# A two-helix minibinder for a DUF4259 protein

The target is a DUF4259 domain-containing protein from Bacillota, possibly one domain of it: MGTWNAGIFDDDIALDIKAEFDDALAEGMTVKEATKQILESFEDVLEDDEESPIVYLALAALQLEKGEIQKNIKKKALQIIESEQGMERWEEAGAELLVQRKVILNELKRNLVQR

The starting binder has 66 residues: SEEERKERIEKRRVVRSILRAVRYEIREIYLKYIKPSGDEELQRLFMERANEFMDELRAELYALIQ

In silico complex, binder last:
Amino acid sequence: MGTWNAGIFDDDIALDIKAEFDDALAEGMTVKEATKQILESFEDVLEDDEESPIVYLALAALQLEKGEIQKNIKKKALQIIESEQGMERWEEAGAELLVQRKVILNELKRNLVQR
Amino acid sequence: SEEERKERIEKRRVVRSILRAVRYEIREIYLKYIKPSGDEELQRLFMERANEFMDELRAELYALIQ
């Protein structure tokens, strides 16, 4: 979990986002409303440049899953992937984990570009 | 209610702060002692046990704020 796994939802922050996103939808919120609530709820994480990518990448993956990707979320996620922002955690863990993370993020990028 | 939502958000932020602090310390121990050892088995075991510890801690902290 968290530090030493490569998946988008292997991170504890991303798991919390998924849970709150799913709860918001179950309560009748739209994808857009759920996303706004997450951005407000996780403002503390968003202030950290190393960890804020976790929030945007999780939201992008969740919105893709629902077929309702927002332009601002897509743009930010693509920017993060292309600039390799916040990769230090996986780089420090070792080359194998870093490669796995890059493969996963490139797959997300491909899906975001296709819509 | 709005009050209940704000209280839930604040409690989750506290738990998140604790988990992030613990993860930071584990990461520093890894980088200072485990990674430089060059012992790949120790490195893998440390990462595996750290992940298990963080999972258990997260579960306990979220149970406390229910």
């Amino acid at each position: 979990m968290g530090t030493w796994n490569a998946g988008i939802f292997d991170d504890d922050i991303a798991l919390d986002i998924k849970a709150e996103f799913d709860d918001a939808l179950a309560e009748g919120m739209t994808v857009k409303e759920a996303t706004k609530q997450i951005l407000e709820s996780f403002e503390d994480v968003l202030e950290d440049d190393e960890e804020s990518p976790i929030v945007y990448l999780a939201l992008a993956a969740l919105q893709l899953e629902k077929g309702e990707i927002q332009k601002n979320i897509k743009k930010k996620a693509l920017q993060i992937i292309e600039s390799e922002q916040g990769m230090e955690r996986w780089e420090e863990a070792g080359a194998e984990l870093l490669v796995q993370r890059k493969v996963i993020l490139n797959e997300l990028k491909r899906n975001l570009v296709q819509r | 209610s709005e009050e209940e939502r704000k209280e839930r958000i604040e409690k989750r932020r506290v738990v998140r702060s604790i988990l992030r602090a613990v993860r930071y310390e584990i990461r520093e121990i890894y980088l200072k002692y485990i990674k430089p050892s060059g012992d790949e088995e120790l490195q893998r075991l440390f990462m595996e046990r750290a992940n298990e510890f963080m999972d258990e801690l997260r579960a306990e902290l979220y149970a406390l704020i229910q």

The site combines acidic helices with the target's N-terminal loop, which carries Trp4. The binder's first helix lays a row of arginines along the acidic surface, while its second runs past the loop. All structures and outcomes here are computed rather than measured, so a higher score means only stronger predicted binding.

## Around the target's N-terminal loop

What comes of changing the binder's methionine 47 to lysine?

The variant scores level with the starting design, which remains the running best. Like methionine, lysine rests against target Trp4, and it adds a hydrogen bond to the backbone of target Ala93. Its long carbon stem probably stands in for methionine, while the new bond brings no evident gain.

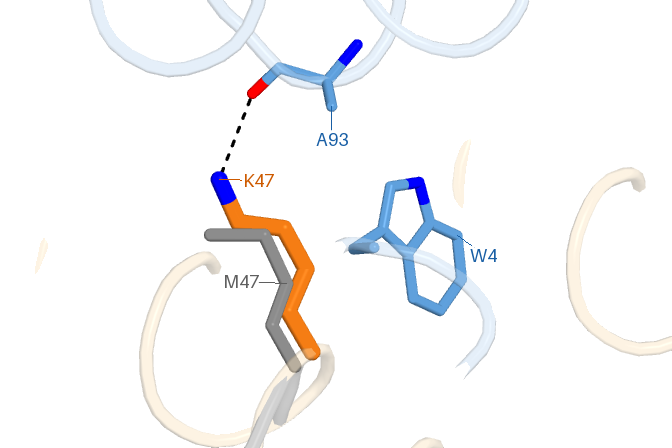
Methionine 47 to lysine beside target Trp4 and Ala93, with the old side chain gray, the new one orange and target residues blue. These views use one predicted model apiece and draw its polar contacts as dashes; the text goes by what most predictions agree on, which may be fewer bonds.

How does arginine 58 to lysine fare?

It scores far below the running best. In the second helix, Arg58 lies against target Met1 and forms a salt bridge with target Asp16; with lysine, the model cannot place the binder reliably. The charge is unchanged, so arginine's reach or its broad, hydrogen-bonding tip may matter.

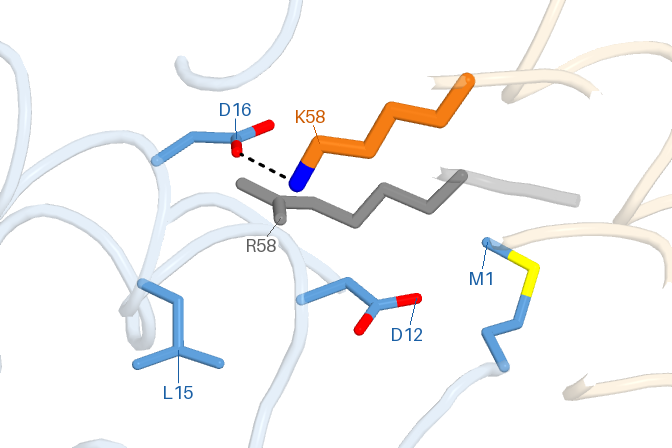
Arginine 58 to lysine, with target Met1, Asp12, Leu15 and Asp16.

## The ends of the first helix and their surroundings

And leucine 31 to phenylalanine?

The score falls far below the running best. Leu31, late in the first helix, leans on target Glu92. The variant has no dependable docking to inspect, but a rigid ring may be too bulky here.

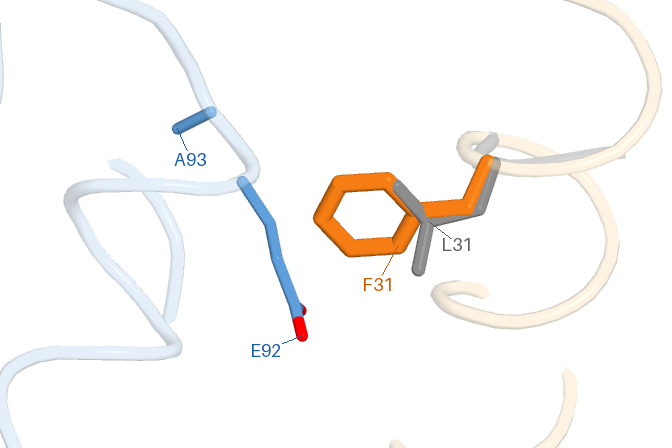
Leucine 31 to phenylalanine near target Glu92 and Ala93, with the variant laid onto the earlier design's pose.

What about arginine 5 to glutamine, methionine 47 to glycine and methionine 54 to aspartate together?

They score far below the running best, and the binding mode becomes uncertain. Arg5 and Met54 only graze target Gln37 and Met1, respectively, whereas Met47 covers target Trp4. Glycine removes that cover and can weaken a helix, and aspartate adds negative charge facing an acidic target, but their effects cannot be separated.

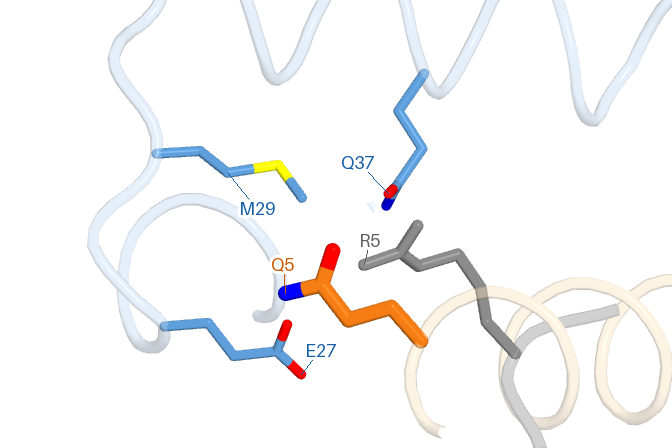
Arginine 5 to glutamine, with target Glu27, Met29 and Gln37.

How do glutamate 3 to leucine, arginine 5 to phenylalanine and serine 17 to asparagine do?

This trio scores above the running best and replaces it. Where Arg5 merely brushed target Gln37, Phe5 nestles among target Asp23, Ala24, Glu27, Met29 and Gln37. Asn17 makes a hydrogen bond to target Asp44 that serine lacked, while position 3 has no lasting contact before or after. Burying the ring plausibly outweighs a few contacts lost elsewhere, though no mutation is tested alone.

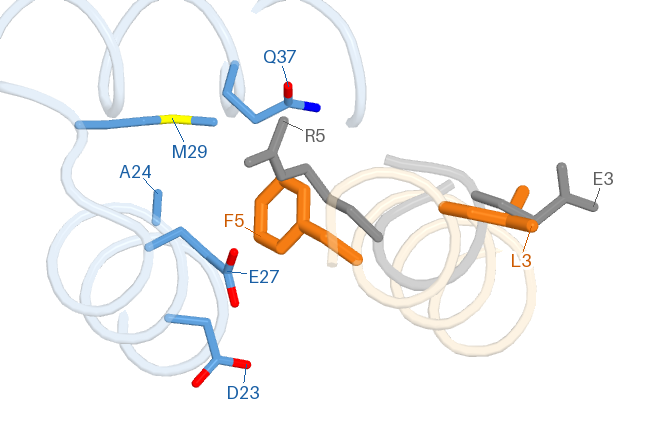
Arginine 5 to phenylalanine and glutamate 3 to leucine, with target Asp23, Ala24, Glu27, Met29 and Gln37 and the old binder laid onto the new pose.

## The middle of the first helix

What happens with arginine 16 to glutamine?

It scores far below the running best, with no trustworthy placement on the target. Arg16 engages three target residues, through a hydrogen bond to the Ser41 backbone, packing against Phe42 and a salt bridge with Asp44. Shorter, neutral glutamine probably cannot serve all three.

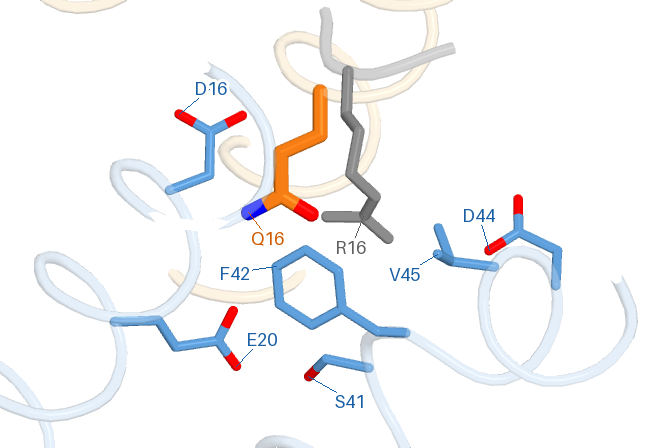
Arginine 16 to glutamine, with target Asp16, Glu20, Ser41, Phe42, Asp44 and Val45.

Where does arginine 23 to glutamine land?

It scores above the running best and is carried forward. Gln23 gives up arginine's salt bridge to target Asp12, keeps the contact with target Thr3, and both touches and hydrogen-bonds to target Arg89. In the starting design, Arg23 sat close to that positive charge, so relief of repulsion is a likely reason. Meanwhile, binder Arg58 switches its salt bridge from target Asp16 to Asp12.

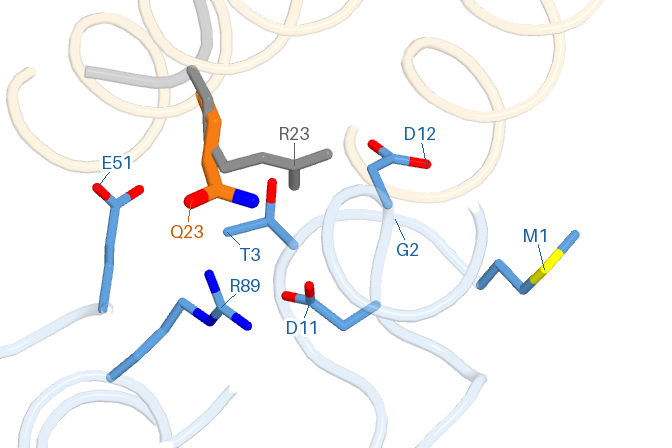
Arginine 23 to glutamine, with target Met1, Gly2, Thr3, Asp11, Asp12, Glu51 and Arg89.

And one turn along, arginine 27 to glutamine?

This variant scores below the running best. Arg27 forms salt bridges with target Glu50 and Glu92 while lying against Thr3, Trp4 and Arg89. Glutamine manages only the Trp4 contact and a hydrogen bond to Glu92, and binder Gln23 loses hold of target Arg89. With two acidic partners, this position appears to benefit from its charge.

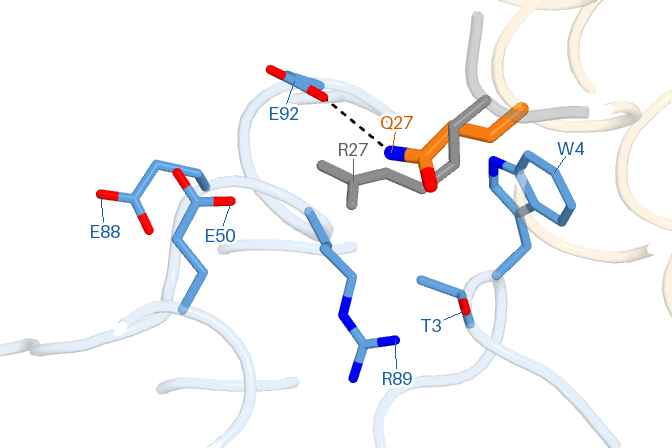
Arginine 27 to glutamine, with target Thr3, Trp4, Glu50, Glu88, Arg89 and Glu92.

## Both helices, from target Trp4 to Met29

What follows from arginine 20 to glycine, phenylalanine 46 to tryptophan and asparagine 51 to valine?

The combination scores far below the running best and yields no convincing complex. Arg20 bridges target Asp44 and Glu51, Phe46 touches target Trp4, and Asn51 hydrogen-bonds to the backbone of target Thr3 and Trp4. Neither glycine nor valine can supply those polar side-chain contacts, and tryptophan may crowd the loop. Any of them could be responsible.

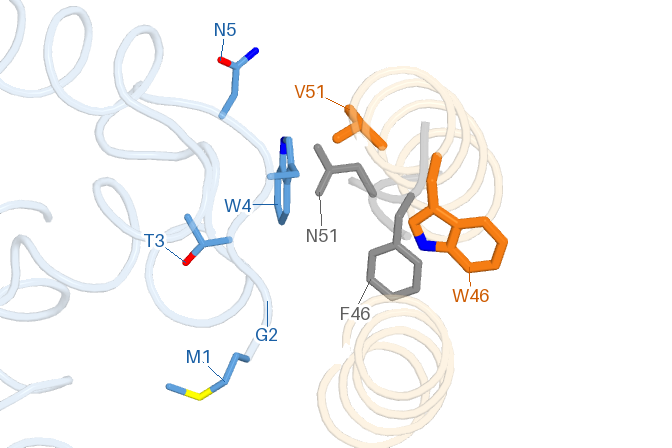
Asparagine 51 to valine and phenylalanine 46 to tryptophan, with target Met1, Gly2, Thr3, Trp4 and Asn5.

How does methionine 47 to isoleucine compare?

It scores above the running best and takes its place. Both side chains touch target Trp4 and Ala93, and binder Tyr30 now also rests against Ala93. The contacts explain little, though the stiffer, branched isoleucine may fit more snugly.

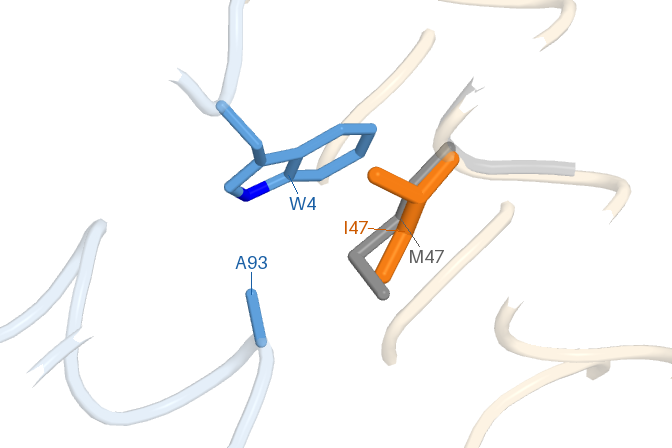
Methionine 47 to isoleucine, with target Trp4 and Ala93.

What of phenylalanine 5 to tryptophan, isoleucine 9 to tyrosine and asparagine 51 to serine?

Together they score far below the running best, leaving the binder's position unresolved. Phe5 occupies the patch around target Met29, and Ile9 lies against target Glu20, so larger rings might overfill this end. Serine may also fall short of the target backbone that Asn51 bonds to. The trial cannot distinguish these explanations.

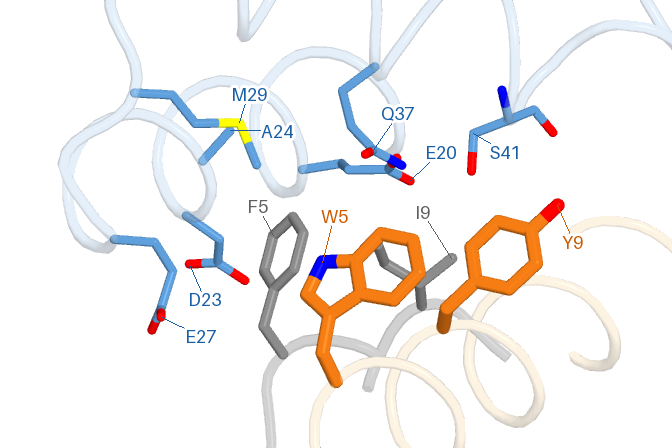
Phenylalanine 5 to tryptophan and isoleucine 9 to tyrosine, laid onto the earlier design's pose, with target Glu20, Asp23, Ala24, Glu27, Met29, Gln37 and Ser41.

How do arginine 8 to asparagine, tyrosine 30 to glutamate and lysine 35 to asparagine turn out?

Their score is far below that of the running best. Asn8 only skims target Asp23, with which arginine formed a salt bridge. Tyr30 covered target Trp4 and Ala93 and, like Lys35, hydrogen-bonded to the backbone of target Glu92; neither replacement keeps a persistent contact. Loosening both ends of the helix probably explains the drop.

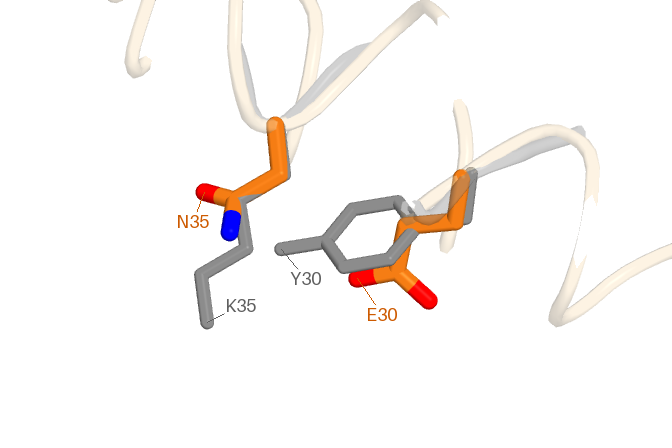
Tyrosine 30 to glutamate and lysine 35 to asparagine, with the old binder laid onto the new pose and no target residue near enough to draw.

What does isoleucine 47 to tryptophan do?

It puts the score far below the running best. Tryptophan keeps the contact with target Ala93 but exchanges Trp4 for Met1, and binder Gln23 loses its hydrogen bond to target Arg89. The large ring seems to disturb how the target's loop sits against the binder.

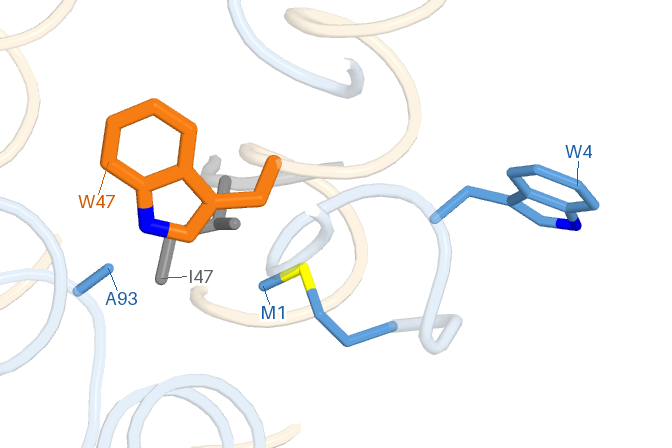
Isoleucine 47 to tryptophan, with target Met1, Trp4 and Ala93.

What about arginine 58 to lysine on the current running best?

The variant scores below it. Arg58 here has a salt bridge and a backbone hydrogen bond to target Asp12, and touches target Leu15. Lysine retains the bridge but loses the other two, again suggesting that charge is only part of arginine's contribution.

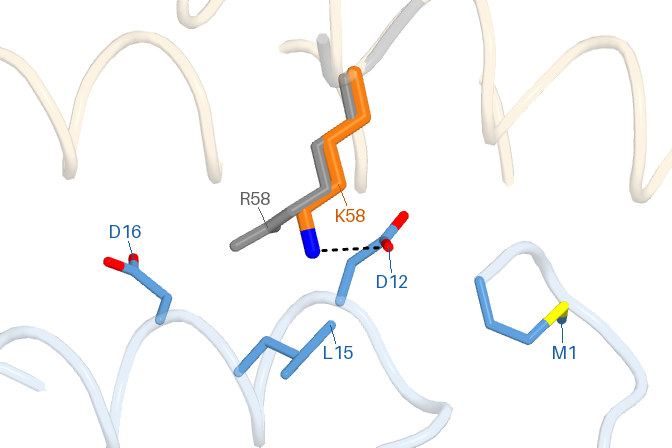
Arginine 58 to lysine, with target Met1, Asp12, Leu15 and Asp16.

And phenylalanine 5 to asparagine, tyrosine 30 to valine and arginine 58 to asparagine?

This set scores far below the running best, and no reliable arrangement emerges. It removes the rings beside target Met29 and Trp4, along with the charge paired with target Asp12. The smaller side chains probably leave gaps, though their individual costs are unknown.

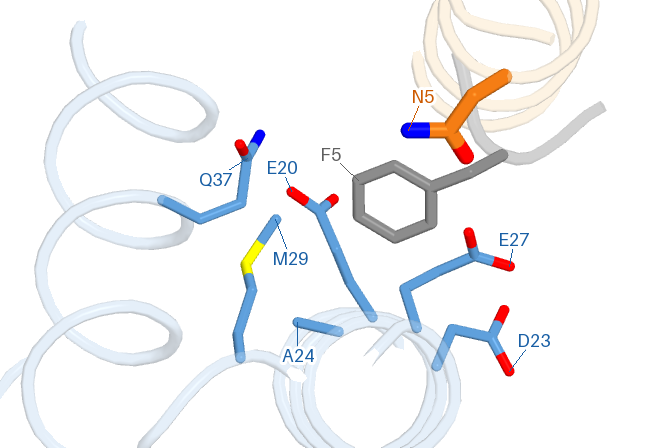
Phenylalanine 5 to asparagine, laid onto the earlier design's pose, with target Glu20, Asp23, Ala24, Glu27, Met29 and Gln37.

What results from phenylalanine 5 to arginine, isoleucine 47 to leucine and aspartate 55 to lysine?

The design scores below the running best. Arg5 trades phenylalanine's broad packing for a salt bridge to target Glu27 and a hydrogen bond to target Gln37. Leu47 touches target Met1 instead of Trp4. Lys55 reaches Trp4 but gives up aspartate's contact with Met1 and its bond to the target Gly2 backbone. The new contacts apparently fail to make up for those lost.

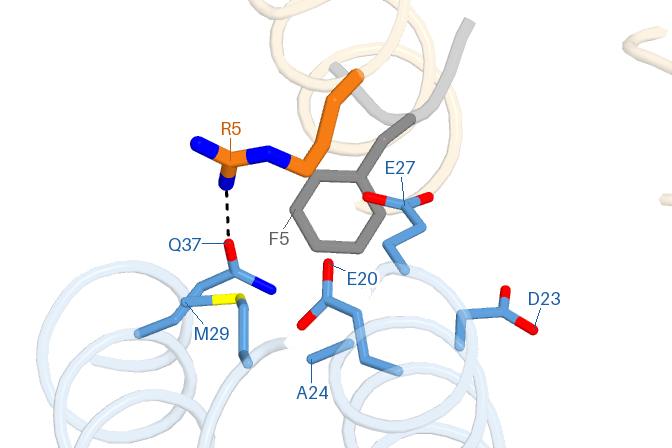
Phenylalanine 5 to arginine, with target Glu20, Asp23, Ala24, Glu27, Met29 and Gln37.

## The whole interface

The best design overall carries Leu3, Phe5, Asn17, Gln23 and Ile47, and scores far above the start, with a confidently predicted interface.

Its sequence is: SELEFKERIEKRRVVRNILRAVQYEIREIYLKYIKPSGDEELQRLFIERANEFMDELRAELYALIQ

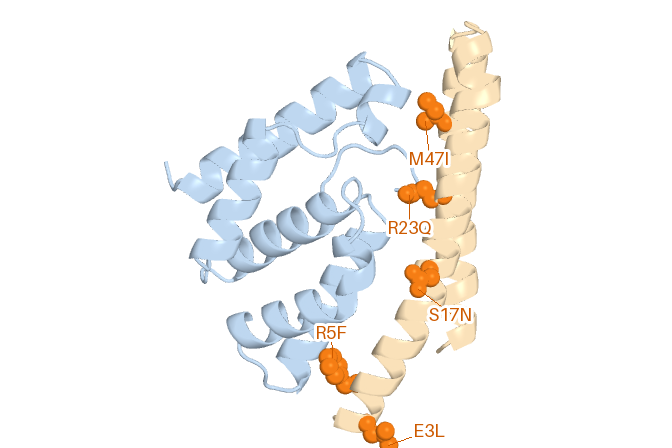
The final complex, with the target pale blue, the binder pale orange and side chains that differ from the start as orange spheres.

The predictions favor arginine at binder positions 16, 27 and 58, facing target Asp44, Glu50 and Glu92, and Asp12, respectively. Position 23, beside target Arg89, does better with neutral glutamine. Around target Trp4, they favor a compact hydrophobic side chain, isoleucine, at 47, with leucine kept at 31 against target Glu92.

Support for other positions comes from combined mutations and is less certain: phenylalanine at 5 near target Met29, arginine at 20 between target Asp44 and Glu51, tyrosine at 30 against target Trp4, and asparagine at 51 for the loop's backbone.

The changes to avoid, by these predictions, are bulky rings at 31 or 47, glutamine at 16 or 27, and lysine at 58. Even on this acidic target, positive charge appears useful only where it suits the immediate neighbors.